Variants of a minibinder against a DegP-like PDZ domain

The target is the PDZ domain of the probable periplasmic serine endoprotease DegP-like from Chlamydia trachomatis serovar D.

Target sequence: IPTEDGVSALQKMGVRVQNITPEICKKLGLAADTRGILVVAVEAGSPAASAGVAPGQLILAVNRQRVASVEELNQVLKNSKGENVLLMVSQG

Starting binder sequence: SNPPIKPSDFDGIVTYHMLFKKPVSEREARKIFDKTVAEMKADGFVVDARLRKYKNGWFRITIDTLN

A model of the two together, with the target as the first chain:
Amino acid sequence: IPTEDGVSALQKMGVRVQNITPEICKKLGLAADTRGILVVAVEAGSPAASAGVAPGQLILAVNRQRVASVEELNQVLKNSKGENVLLMVSQG
Amino acid sequence: SNPPIKPSDFDGIVTYHMLFKKPVSEREARKIFDKTVAEMKADGFVVDARLRKYKNGWFRITIDTLN
Repeated sequence: IPTEDGVSALQKMGVRVQNITPEICKKLGLAADTRGILVVAVEAGSPAASAGVAPGQLILAVNRQRVASVEELNQVLKNSKGENVLLMVSQG
Repeated sequence: SNPPIKPSDFDGIVTYHMLFKKPVSEREARKIFDKTVAEMKADGFVVDARLRKYKNGWFRITIDTLN
């Protein structure tokens, strides 16, 4: 079953994400122009859990490049040759 | 490609998590830690960075940028 194609690398590391939409901004009380990627789930025992990633965090950059959507995140990760992923998050 | 982020792009404390695909040795973790911190400082960040042993052979790298 297809998942969000561009999050395949993060999903392998135990992170499920989705784009921030205006509907999500409204539900979470975020500014209406908030852009980014919401962490919706983290698998226990995964690389992401071990790194400290948690549901509710907003991913704002990957490998120190700003990303505003899952598509942008995928492009950064596709061009990366490293095995490690540096996530910049807002904790709220 | 997107330009690198800068310290002036953010208010307050922003946290970076390093996701390793697999557990690495302490030596490898420290090498990655030192390189990452040096690169961020070279980009103008003021960082409070920590490398800590975590359970099951994992190392955790957490980098907070100071506003």

Every gain, loss or tie described here, like every structure, is computed rather than measured.

The first variant edits the binder from K to D at position 22, I to L at 32 and R to V at 60. Predicted binding is much weaker. Binder V60 rests on target S50 and A51 but cannot make arginine's hydrogen bonds to the A49 and S50 backbone, and binder D22 brings a like charge near target E83. Either could contribute.

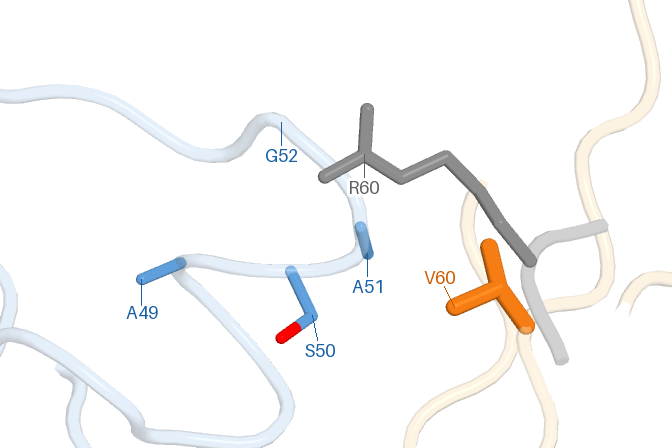
R to V at position 60, with the old side chain gray, the new one orange and target A49, S50, A51 and G52 blue. Throughout, dashed lines are the polar contacts of just the one model drawn; the discussion ignores those that don't recur across predictions.

With F to W at position 10 and F to H at 20, the starting design becomes a poorer predicted binder. The larger ring at 10 keeps target M88 but loses L60, while histidine only grazes target N84, where phenylalanine packed. Looser packing may explain the drop.

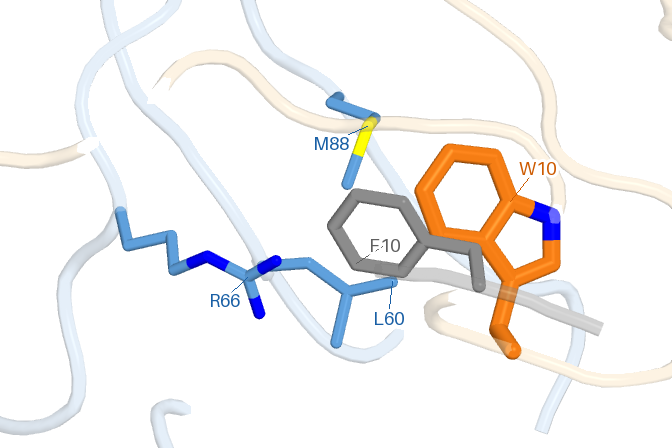
F to W at position 10, with target L60, R66 and M88.

M to G at position 18, K to N at 21 and K to S at 22 make predicted binding much weaker. The variant cannot be placed reliably on the target. Glycine removes a side chain that lay on target N84 and L86, and its flexibility may unsettle the binder strand that pairs with the target.

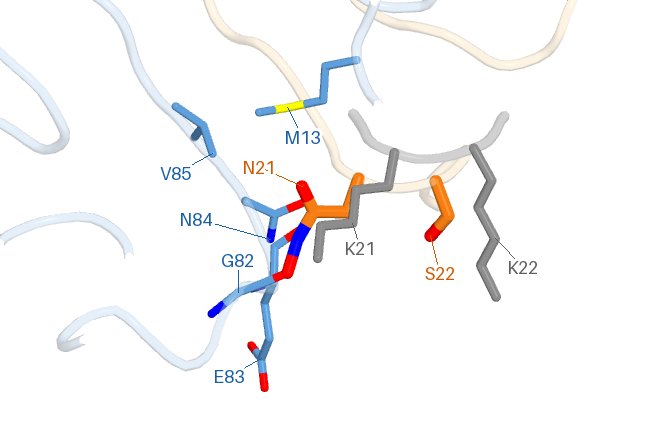
K to N at position 21 and K to S at 22, with target M13, E83 and N84.

A variant with T to I at position 15 and T to V at 36 is expected to be a weaker binder. Isoleucine keeps the backbone bond to target V89 and reaches Q91, and valine settles onto target L86. These added contacts do not explain the loss.

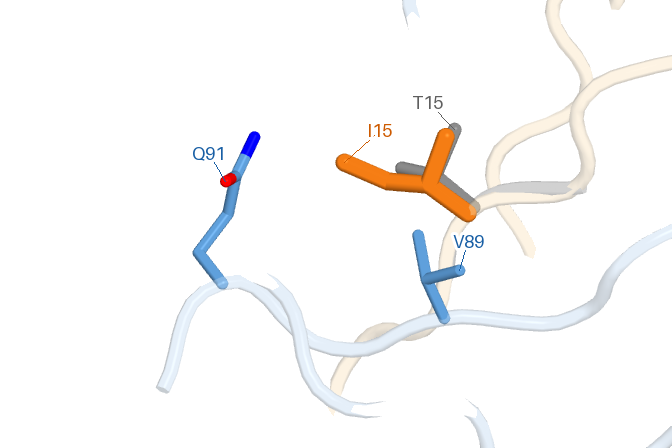
T to I at position 15, with target V89 and Q91.

P to N at position 4 and D to W at 9 give a better predicted binder, which becomes the working design. Aspartate only brushed target R66, whereas tryptophan spreads over target T34, R35 and L60. Binder N4 has no lasting contact. The broad ring plausibly helps, though the edits are not separated.

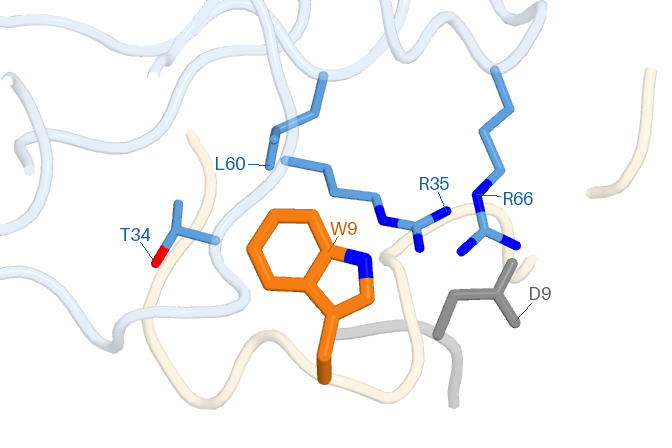
D to W at position 9, the old binder overlaid on the new pose, with target T34, R35, L60 and R66.

Next come K to I at position 21 and E to R at 39, and predicted binding is weaker. Binder residue 21 trades target M13 for G82, E83 and N84. At 39, a salt bridge to target R64 gives way to neighbouring positive charges, whose repulsion may outweigh the new packing.

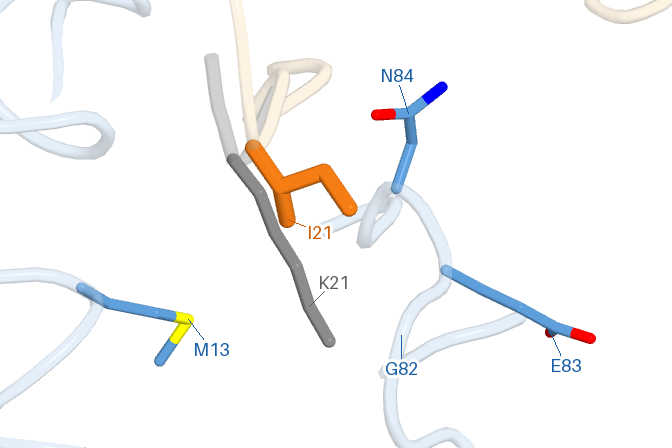
K to I at position 21, with target M13, G82, E83 and N84.

V to M at position 14 and E to Q at 39 leave predicted binding about the same, and the working design stays. The longer methionine reaches target L60 as well as M88, while neutral glutamine gives up the salt bridge to target R64. Either the effects cancel or neither matters much.

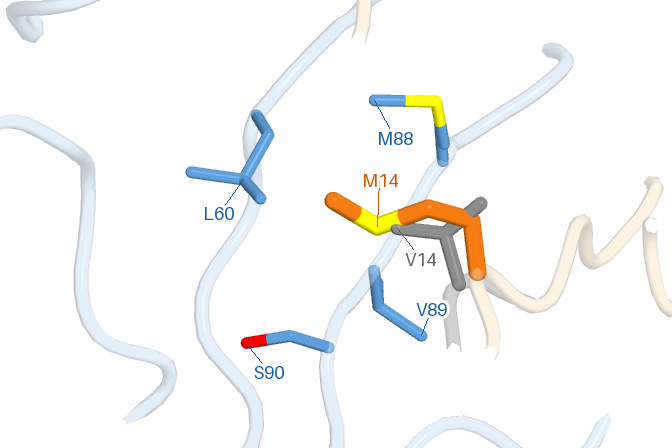
V to M at position 14, with target L60 and M88.

The variant with L to F at position 19 and K to Y at 21 is a much poorer predicted binder. Leucine sat in a nonpolar pocket of target M13, A48, A51, V53, V85 and L87. Phenylalanine gains P47 there but stops packing against V53 and V85, suggesting that the ring fits badly. Binder residue 21 moves from target M13 to E83 and V85.

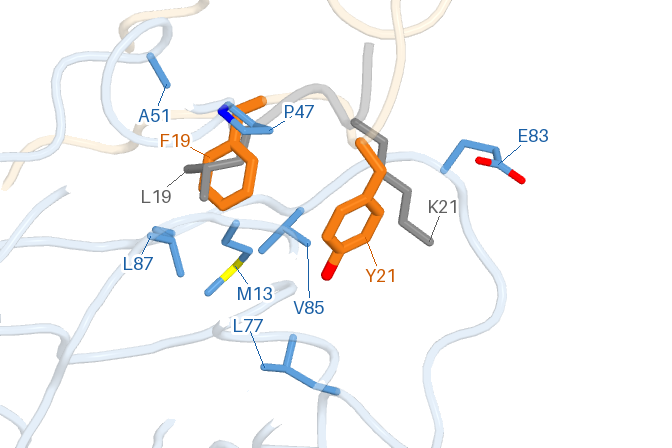
L to F at position 19 and K to Y at 21, with target M13, P47, E83, V85 and L87.

After L to P at position 19, K to R at 21 and D to A at 43, predicted binding is much weaker. No dependable pose emerges. Proline lacks the amide hydrogen used in strand pairing, which may disrupt the link to target V85, and alanine cannot keep aspartate's salt bridge to target R64.

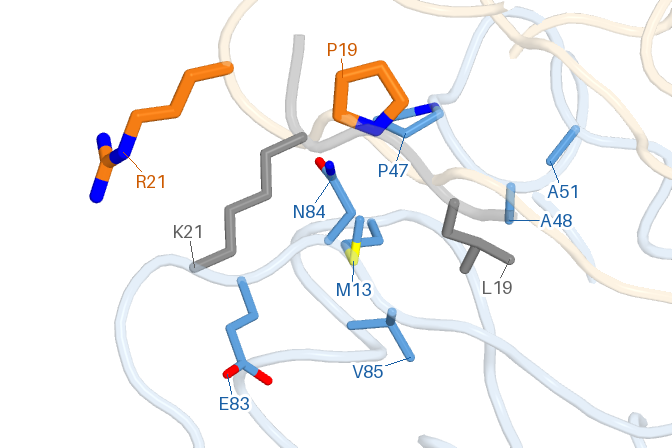
L to P at position 19 and K to R at 21, overlaid on the earlier pose, with target M13, A51, E83 and V85.

Combining I to W at position 5, Y to I at 16 and F to E at 20 yields a poorer predicted binder. Tryptophan keeps target M88 but loses A61 and R64, while the other edited positions keep their partners. The bulky ring may not suit the space beside target R64.

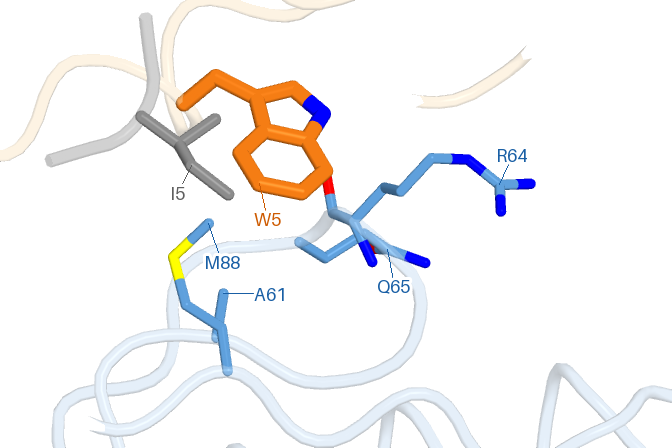
I to W at position 5, with target A61, R64, Q65 and M88.

With I to V at position 13, E to W at 39 and D to E at 43, the design is expected to be a much weaker binder. Valine stays peripheral, and tryptophan covers target A61, R64, R66 and M88. However, the pose shifts and the salt bridges to target R64 disappear, a loss the new packing apparently cannot repay.

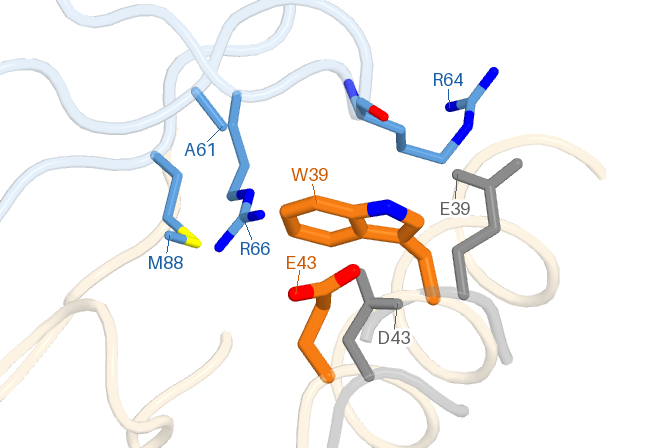
E to W at position 39 and D to E at 43, the old binder overlaid on the new pose, with target A61, R64, R66 and M88.

N to E at position 2, W to N at 58 and R to Y at 60 produce a much poorer predicted binder. Position 2 stays out of steady contact. Asparagine loses tryptophan's packing against target P47 and S50, and tyrosine hydrogen bonds to the backbone of target S50 but not A49. A reduced hold on this target helix is a likely cause.

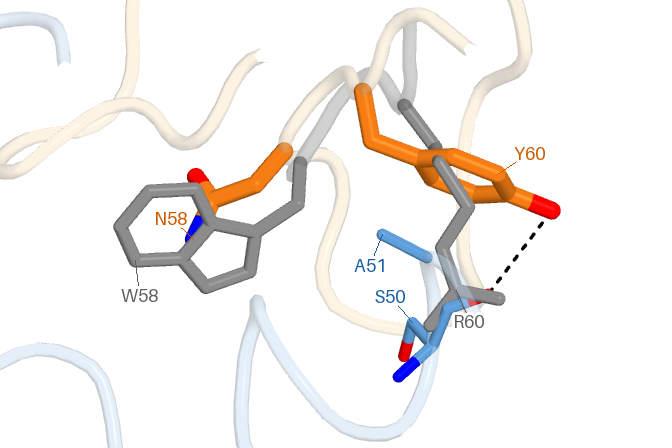
R to Y at position 60 and W to N at 58, the old binder overlaid on the new pose, with target S50 and A51.

For V to P at position 14 with Y to A at 16, predicted binding is stronger, and both edits join the working design. Proline touches target L60 as well as M88. Alanine keeps target L86 but releases M88, which binder F10 now reaches. A stiffer loop or less crowding could be responsible.

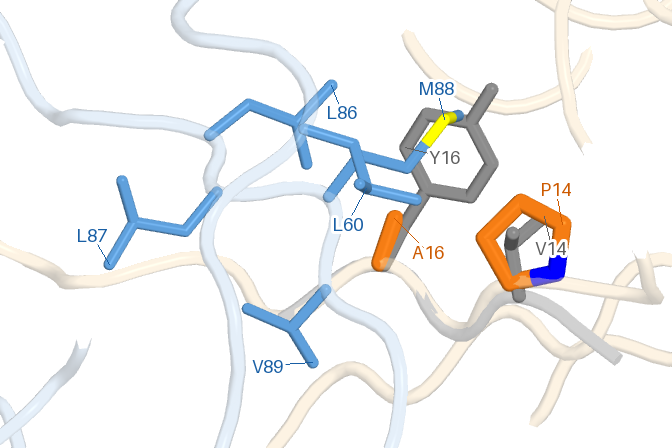
V to P at position 14 and Y to A at 16, with target L60, L86 and M88.

F to M at position 20 and R to G at 60 make predicted binding weaker. Binder residue 20 remains marginal, while glycine loses all of arginine's contacts with target A49, S50 and A51. A new hydrogen bond from binder Y54 to the target S50 backbone seems not to compensate.

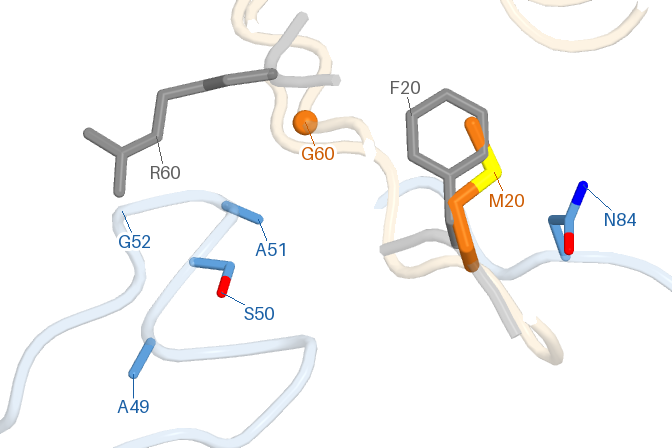
R to G at position 60 and F to M at 20, with target A49, S50, A51 and N84.

The variant carrying L to H at position 19 and E to Q at 39 is expected to be a much weaker binder. Polar histidine keeps the backbone bond to target V85 but packs only against M13 and P47. Glutamine again loses the salt bridge to target R64, but it was tolerated in an earlier pairing, so the underfilled pocket is the likelier cause.

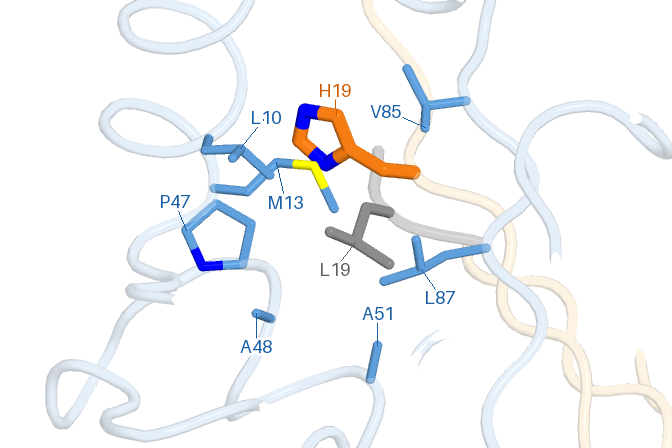
L to H at position 19, with target M13, P47, V85 and L87.

With A to I at position 16 and T to W at 36, predicted binding is much weaker. Both positions keep target L86, with isoleucine adding target M88 and tryptophan adding target R64. Binder E39 stops packing against that arginine. Crowding is possible, but the contacts alone do not explain so large a drop.

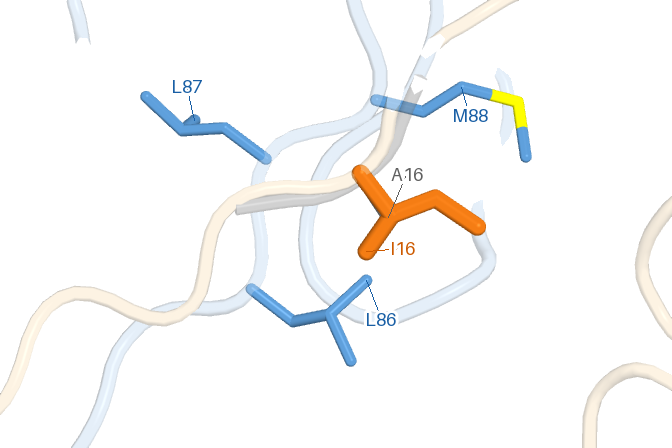
A to I at position 16, with target L86, L87 and M88.

I to V at position 5, W to D at 9 and L to I at 19 make a better predicted binder, and all are carried forward. Valine leaves target M88 to lie along A61, R64, Q65 and R66, with a backbone bond to R64. The restored aspartate hydrogen bonds with target R66, so tryptophan is not essential at 9. Isoleucine stays in the pocket, trading packing against target V85 for P47. No single edit can be credited.

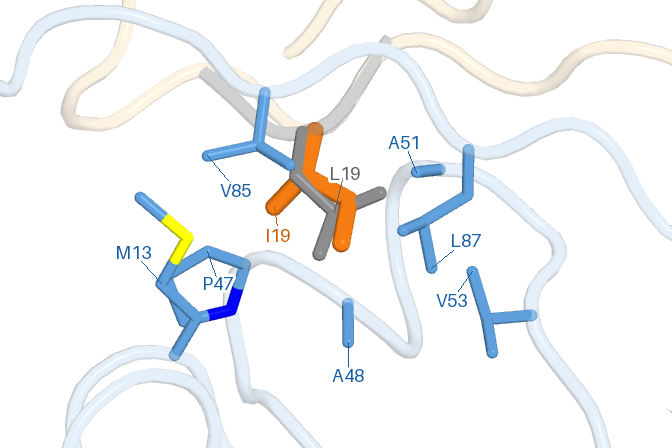
L to I at position 19, with target M13, P47, A48, A51, V53, V85 and L87.

Given V to I at position 5, T to E at 15 and H to L at 17, the design is a poorer predicted binder. Positions 5 and 15 keep their contacts. Leucine gains target V89 but loses G52 and histidine's hydrogen bond to the target A51 backbone, which may account for the decline.

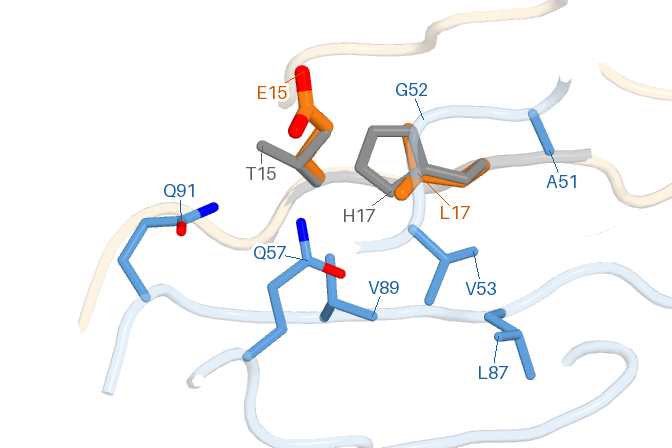
H to L at position 17 and T to E at 15, with target A51, G52, V53 and V89.

The best design carries P to N at position 4, I to V at 5, V to P at 14, Y to A at 16 and L to I at 19, with position 9 back at its original aspartate. It is a much better predicted binder than the start, and its interface is modelled with confidence.

Final binder sequence: SNPNVKPSDFDGIPTAHMIFKKPVSEREARKIFDKTVAEMKADGFVVDARLRKYKNGWFRITIDTLN

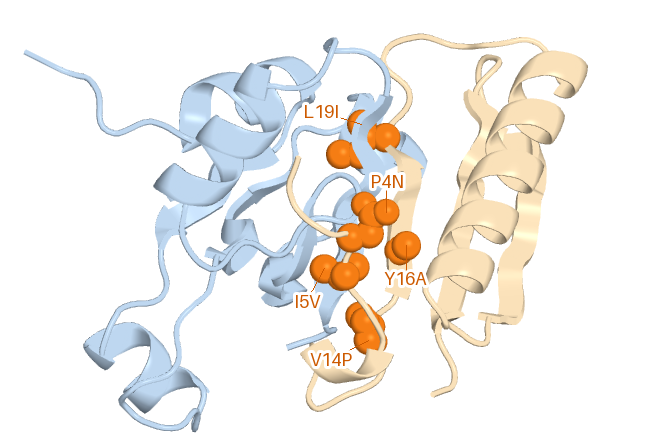
The final complex, target pale blue and binder pale orange, with side chains that differ from the start as orange spheres.

The predictions favor a binder strand whose positions 15, 17 and 19 pair with the backbone of target V89, L87 and V85. Side-chain preferences are inferred from grouped edits. They point to isoleucine or leucine at binder position 19 for the nonpolar pocket, and to binder H17 and R60 for hydrogen bonds to the backbone of the target helix, with binder W58 packed alongside. Around target L60, L86 and M88, they favor binder F10, P14 and a small A16. Target R64 suits a compact aliphatic residue at binder position 5 and nearby acids at 39 and 43, though glutamine at 39 can be tolerated. The predictions disfavor aromatic residues or proline at 19, glycine at 18, replacing arginine at 60, and positive charge or tryptophan's bulk beside target R64.